Engineer: An exposed isoleucine sits among leucines on the helices of our target, the ribonuclease VapC from Actinomycetes, and a 91-residue minibinder is modelled against that surface.

The target sequence: MTTPLTAFDADVLIYAATAGHPLGERVSALFSDTAPAKAPGSDTGAAAGPVGVGSVLLLPEVLTKPLRADADSAETAALISLLSRLELLPLTEPTARLALALGSRYGLRPADAAHLATAVAAGADRFLTNNRKDFPQQAITEISVVHPDQLP

The starting binder: STRKAVVARDAKRVLELLRRAHRDSKKHPRFWRALADAVDRDVRAAEGEPHVILDPSFILLIIGIAEAVVEKEPSLYPYYEEIAGILERYL

This is the structural model for those sequences.
């Protein structure tokens, strides 16, 4: 059986980079497994592939504030490490059109719509987020929305 | 995926320079180590191969955030300049 392909929202990465955060520990476990998650169309050579996927917009969303506050902080280093383990997908024209459709349907802010659209366009098995308000798990039908407290 | 095939010698040189920046940094040693460790993971995954596969978004991340950091520690600029010069060829 293959490991599910996970697409990541920004908030769960911030949790994973925060020392002692209970939900962050569940997210970090996805990065600590001995066999990384398989990415669609990815071939990273011998032993390892990306843990999952995300939008390139994750970079400014999660790193801007930590870099301004303290580029040498443990949080900044952890975010760099987590992001290096993901395949970050560009916001192509087809993905941007999907983001418009999803954002209109679910009332999403532009960054949220881009993250969801990236997850759907990548064919991810699940979209991991803790933003229950903006991504209501029972309303969104295009992809399985999963919360960190629902991880094993 | 538009993953980039970086010539192994170039990827290893980038890793070496990141490690030198880590060793010599007085203000940001953890930052440089995080970048070095990320590149080291990709280099090790490609052990024995002529190319190392790097994500273009991570290449751009290295170039962009390291520039902002090196401005605050200019003695490390020669390392940054060579790192960016190598990586820009693959963009």
């Amino acid at each position: 059986m293959t490991t599910p392909l996970t697409a990541f929202d920004a908030d769960v990465l911030i949790y994973a980079a925060t020392a002692g955060h209970p939900l962050g520990e569940r997210v970090s476990a996805l990065f600590s497994d001995t066999a990384p998650a398989k990415a669609p169309g990815s071939d990273t050579g011998a032993a390892a592939g990306p843990v999952g996927v995300g939008s390139v917009l994750l970079l400014p969303e999660v790193l801007t504030k930590p870099l301004r506050a303290d580029a040498d902080s443990a949080e900044t280093a952890a975010l760099i490490s987590l992001l290096s383990r993901l395949e970050l997908l560009p916001l192509t024209e087809p993905t941007a059109r999907l983001a418009l459709a999803l954002g209109s349907r679910y009332g999403l802010r532009p960054a949220d719509a881009a993250h969801l659209a990236t997850a759907v366009a990548a064919g991810a098995d699940r979209f991991l987020t803790n933003n229950r308000k903006d991504f209501p798990q029972q309303a969104i039908t295009e992809i399985s929305v999963v919360h960190p407290d629902q991880l094993p | 995926s538009t993953r980039k095939a970086v010539v192994a010698r170039d990827a290893k040189r980038v890793l070496e320079l990141l490690r030198r920046a880590h060793r010599d940094s007085k203000k940001h040693p953890r930052f440089w180590r995080a970048l070095a460790d990320a590149v080291d993971r990709d280099v090790r995954a490609a052990e024995g191969e002529p190319h190392v596969i790097l994500d273009p978004s991570f290449i751009l991340l290295i170039i962009g955030i390291a520039e902002a950091v090196v401005e605050k520690e200019p003695s490390l600029y020669p390392y940054y300049e060579e790192i960016a010069g190598i990586l820009e060829r693959y963009l």

Analyst: That isoleucine is the target's I80. Every structure and outcome here is computed, with effects inferred by comparing predicted interfaces rather than measured. Substitutions are always in the binder, and each trial is judged against the best design so far.

Engineer: In helix 2, R41 rests against the target's R85, despite their like charges. Is R41K predicted to be better, worse or tied?

Analyst: Worse. Lysine still touches R85, but probably stacks less well than arginine's flat end.

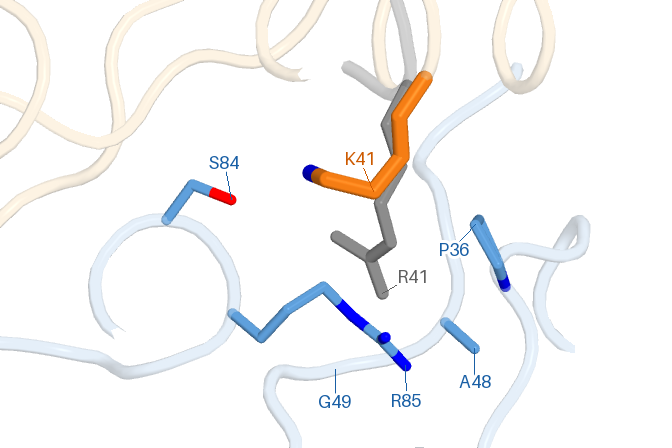
R41K near target S84 and R85, with the old side chain gray, the new one orange and target residues blue. In every panel, a dashed line is a polar contact in that particular model; the description keeps to bonds found in a majority of the models.

Engineer: Loop residue K27 grazes the target's D72. Would you expect K27R to help engagement?

Analyst: No, predicted engagement seems unaffected. Arginine is just as marginal a neighbor to D72.

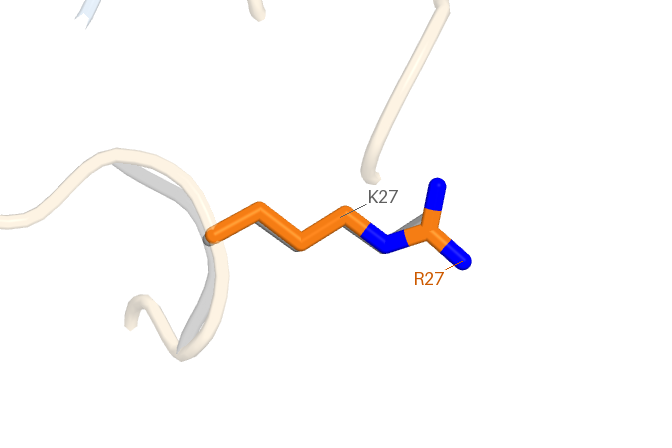
K27R, with no target residue close enough to draw.

Engineer: R3, near the N-terminus, brushes the target's P50. How do you rate R3T for predicted affinity?

Analyst: Negative, most likely. Threonine makes no lasting contact, so length or charge may matter here.

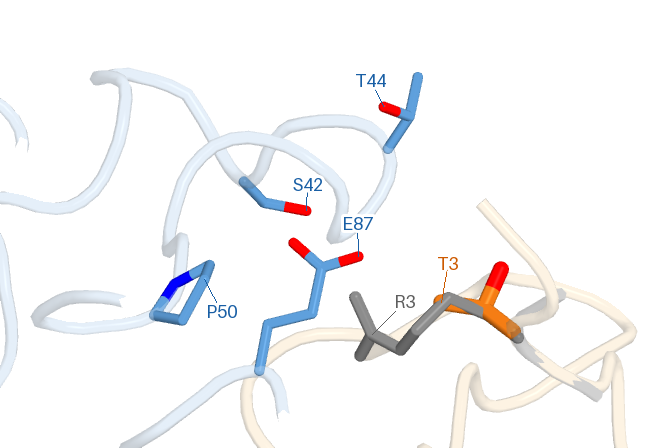
R3T with target P50 and E87.

Engineer: K27, L35 and A45 lightly touch target D72, I80 and A47, respectively. What is the prediction for K27R, L35A and A45K together?

Analyst: Far worse. A35 loses I80, K45 only skims a target loop, and binder R30 trades A77 for packing on D72. K27R was neutral alone, so suspicion falls on the other two.

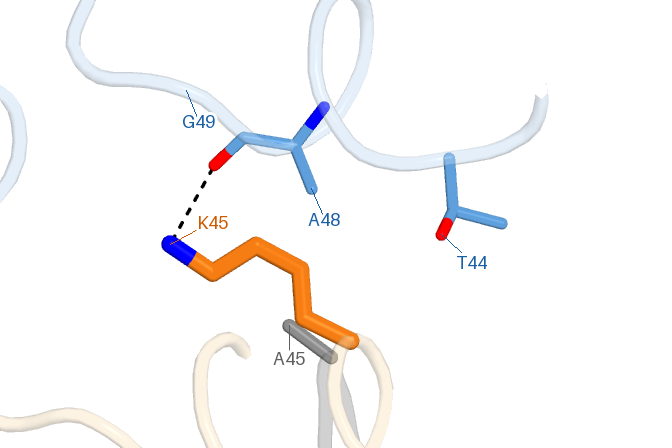
A45K with target T44, A48 and G49.

Engineer: Back to R41, beside target R85. Should R41F help?

Analyst: No, modelled engagement is about the same. The ring keeps R85 and adds target A35 and P36. A broad, flat side chain seems to count for more than charge.

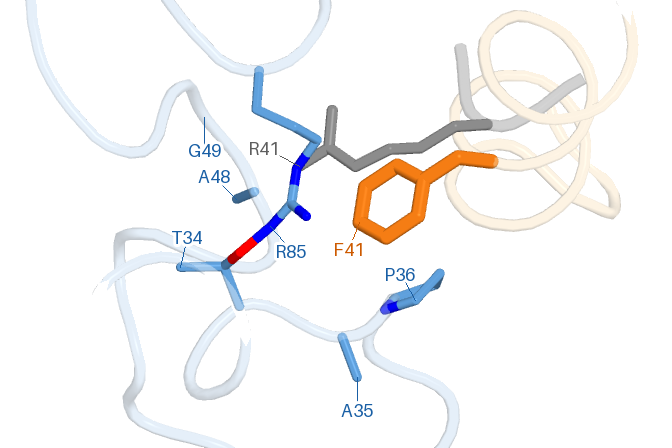
R41F with target A35, P36 and R85.

Engineer: In helix 3, S57 lies against the target's L88. Is S57M positive, negative or null for predicted affinity?

Analyst: Null, most likely. Methionine keeps L88 and reaches target V56, but the extra contact brings no evident gain.

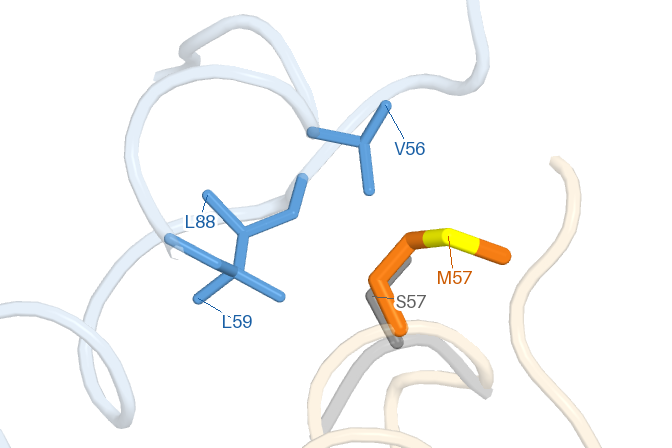
S57M with target V56, L59 and L88.

Engineer: Along that helix, F58 contacts target S84, and L61 contacts L59 and L63. How would you tag S57M combined with F58Q and L61D?

Analyst: Predicted far worse. The binder shifts: M57 loses L88, Q58 hardly reaches S84, D61 keeps only L59, and binder I65 leaves I80. A charge among leucines is a plausible cause, though losing the ring could also hurt.

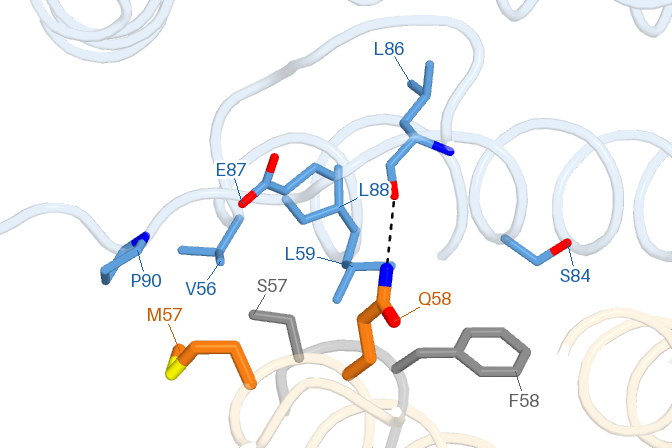
F58Q and S57M with target V56, S84 and L88.

Engineer: S1 hydrogen-bonds to target E87. R30 lies on A74 and A77, with a backbone hydrogen bond to D72, and F58 sits on S84. Would S1M, R30M and F58H help?

Analyst: No, they should hinder engagement greatly. The pose moves and M1 loses the E87 bond. M30 retains its partners and H58 gains a bond to the S84 backbone, so the contacts single out no cause.

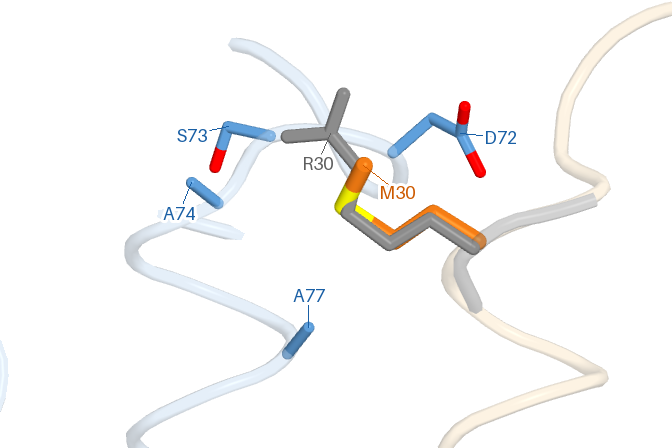
R30M with target D72, A74 and A77.

Engineer: R3 and A45 skim target P50 and A47, while L61 sits on L59 and L63. Rate R3Y, A45T and L61Y for affinity.

Analyst: Strongly negative, by prediction. T45 settles on A47, but Y3 finds no steady partner and Y61 loses L63. The shifted binder also lets go of target E87 and L88. Tyrosine may fit the leucine patch poorly, though it isn't tested alone.

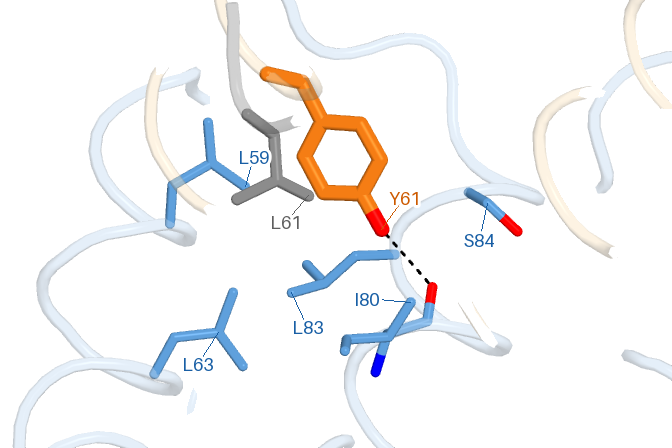
L61Y with target L59, L63 and L83.

Engineer: At the start of helix 2, P29 brushes target D72, and R30 and F31 bond to it through the backbone. R30 also covers A74 and A77, and F31 covers I80. Better, worse or tied for P29E, R30G and F31H?

Analyst: Far worse in the prediction. The binder moves, and although E29 and G30 bond to D72, H31 does not. Glycine gives up the alanines, and histidine offers I80 a more polar ring. Lost nonpolar packing may outweigh the new bonds.

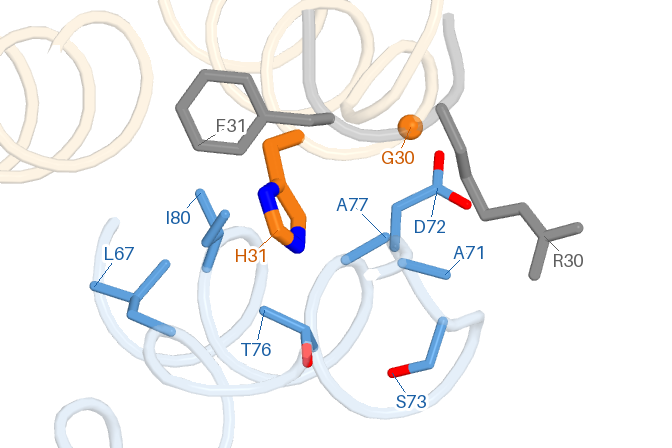
F31H and R30G with target D72, A77 and I80.

Engineer: R41 touches target R85, strand residue I53 has no steady partner, and L61 touches L59 and L63. Do you expect R41A, I53V and L61I to help?

Analyst: No, they should hinder engagement. A41 loses R85, I61 loses L63, and binder I65 leaves I80, while V53 stays unengaged. Either the shortening at 41 or the altered branching at 61 could be responsible.

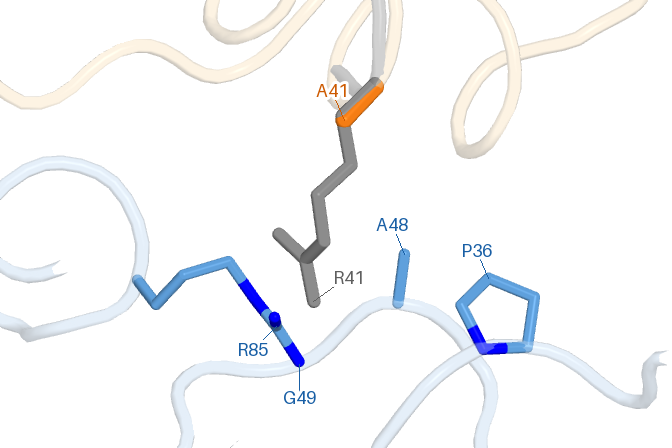
R41A with target P36 and R85.

Engineer: L35 grazes target I80, R41 meets R85, and F58 meets S84. What do L35F, R41K and F58G do to predicted affinity?

Analyst: The effect is strongly negative. F35 does reach I80, but the pose shifts and binder I65 loses it. K41 stays near R85 without packing, and G58 makes no steady contact. R41K already hurts alone, and removing the ring probably adds to that.

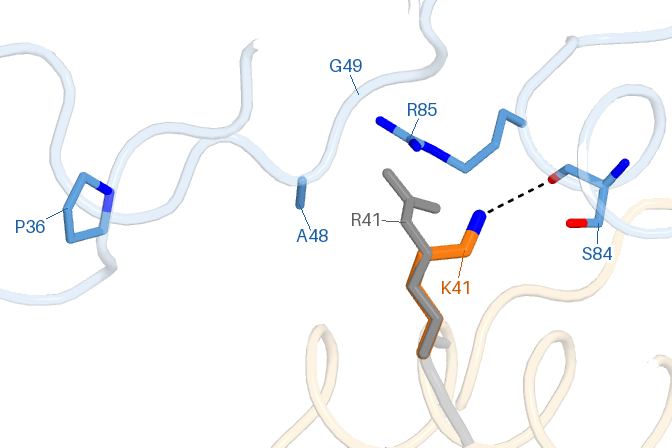
R41K with target S84 and R85.

Engineer: A38, in helix 2, only just touches the target's S84. How does the prediction tag A38H?

Analyst: Far worse. Histidine hydrogen-bonds to S84, but the binder is displaced, which suggests too little room for the ring.

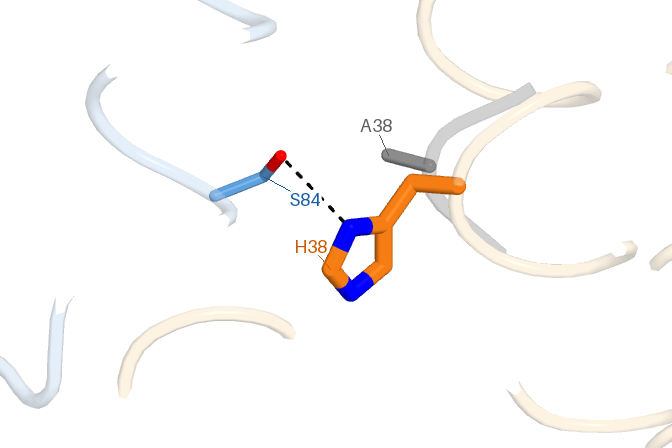
A38H with target S84.

Engineer: One turn earlier, A34 nestles against target A77 and I80. Would A34Q help?

Analyst: No, it should hinder engagement badly. Glutamine keeps both and adds target S81, while binder S1 loses its E87 bond. A long polar side chain probably suits this close, nonpolar fit poorly.

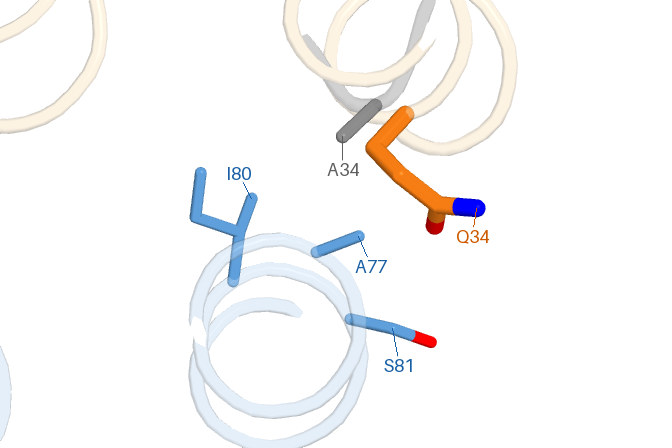
A34Q with target A77, I80 and S81.

Engineer: L35 lies at the edge of the target's I80. Rate L35D for predicted affinity.

Analyst: Strongly negative, and the binder can no longer be placed with confidence. With so little contact to lose, leucine may mainly support the binder's own fold, which aspartate could disrupt.

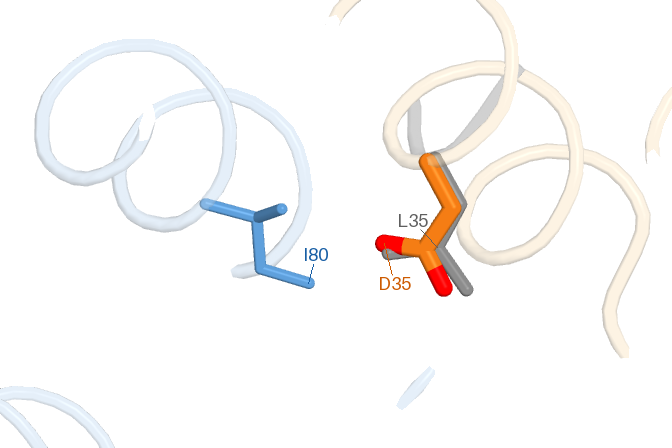
L35D with target I80.

Engineer: Loop residue D55 hydrogen-bonds to the backbone of target L88. Is D55F predicted better, worse or tied?

Analyst: Better, so it carries forward. The bond goes, but the ring lies on target P50, L86 and E87. The pose adjusts, bringing binder L61 onto L83. Covering this largely nonpolar patch seems worth more than the hydrogen bond.

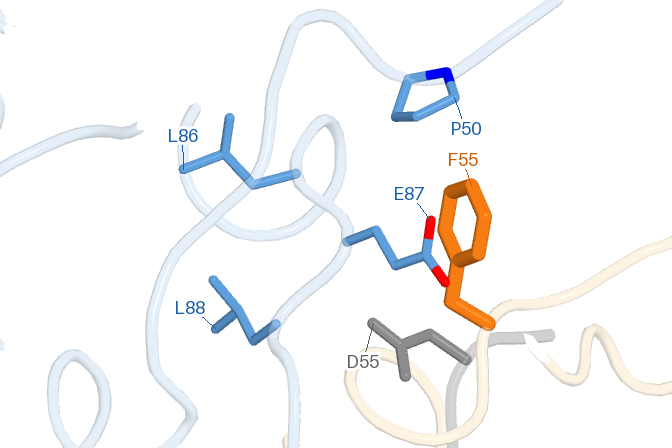
D55F with target P50, L86 and E87.

Engineer: With F55 in place, S1 bonds to target E87, R44 has no steady partner, and L61 touches L59 and L83. Should S1L, R44H and L61Y help?

Analyst: No, predicted engagement falls sharply. L1 swaps the E87 bond for contact with target L89, H44 stays unengaged, and binder L35 loses I80. Y61 adds L63, so lost contact at 61 isn't the explanation, though crowding might be.

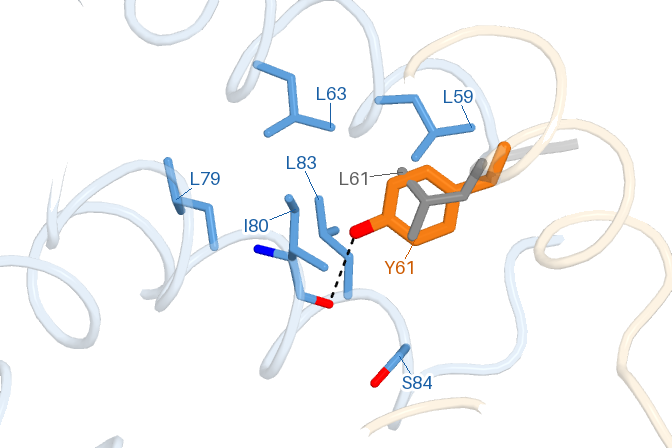
L61Y with target L59, L63 and L83.

Engineer: D42 in helix 2, I53 in the strand and A68 in helix 3 all lack steady target contacts. How do you rate D42Y, I53V and A68Y for predicted affinity?

Analyst: Positive, most likely, and all are kept. Y42 hydrogen-bonds to the backbone of target S84 as binder R41 gives up its bond there. V53 meets target A47, Y68 rests on L67, and binder R3 forms a salt bridge with E87. The interface seems to widen, but no substitution can take sole credit.

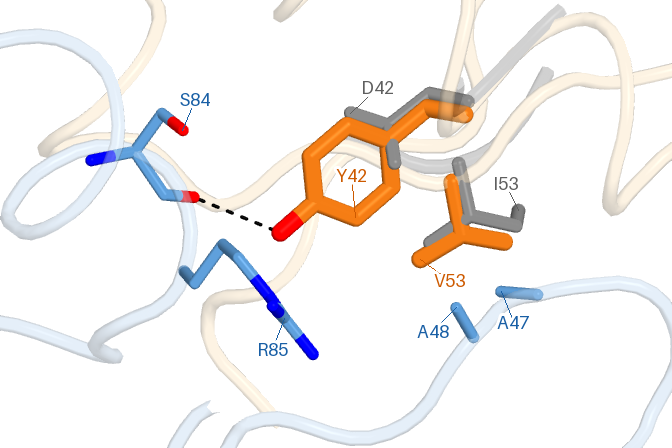
D42Y and I53V with target A47 and S84.

Engineer: Which design comes out best overall?

Analyst: The one carrying D42Y, I53V, D55F and A68Y. It is predicted to be far better than the start, with a confidently modelled interface.

Its sequence: STRKAVVARDAKRVLELLRRAHRDSKKHPRFWRALADAVDRYVRAAEGEPHVVLFPSFILLIIGIAEYVVEKEPSLYPYYEEIAGILERYL

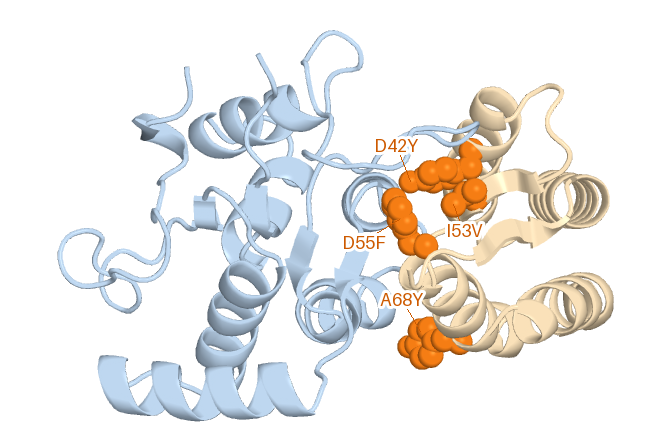
The final complex, with the target pale blue, the binder pale orange and substituted side chains as orange spheres.

Engineer: So what does this target want from a binder?

Analyst: The predictions favor nonpolar cover for its helical face: binder F31, A34 and I65 around I80, L61 on L59 and L83, and F58 on S84. The backbone at binder positions 30 and 31 holds target D72. Several of these positions change only in combinations, so their individual preferences are less certain.

Around that core, the predictions favor phenylalanine at 55 over target P50 and L86, arginine at 3 near E87, and arginine or phenylalanine at 41 against R85. As a group, the tyrosines at 42 and 68 and valine at 53 are also favored.

They disfavor larger polar residues in place of the alanines at 34 and 38, aspartate at 35, lysine at 41 and threonine at 3. Every combination replacing F58 or L61 also fares worse, so both look worth keeping.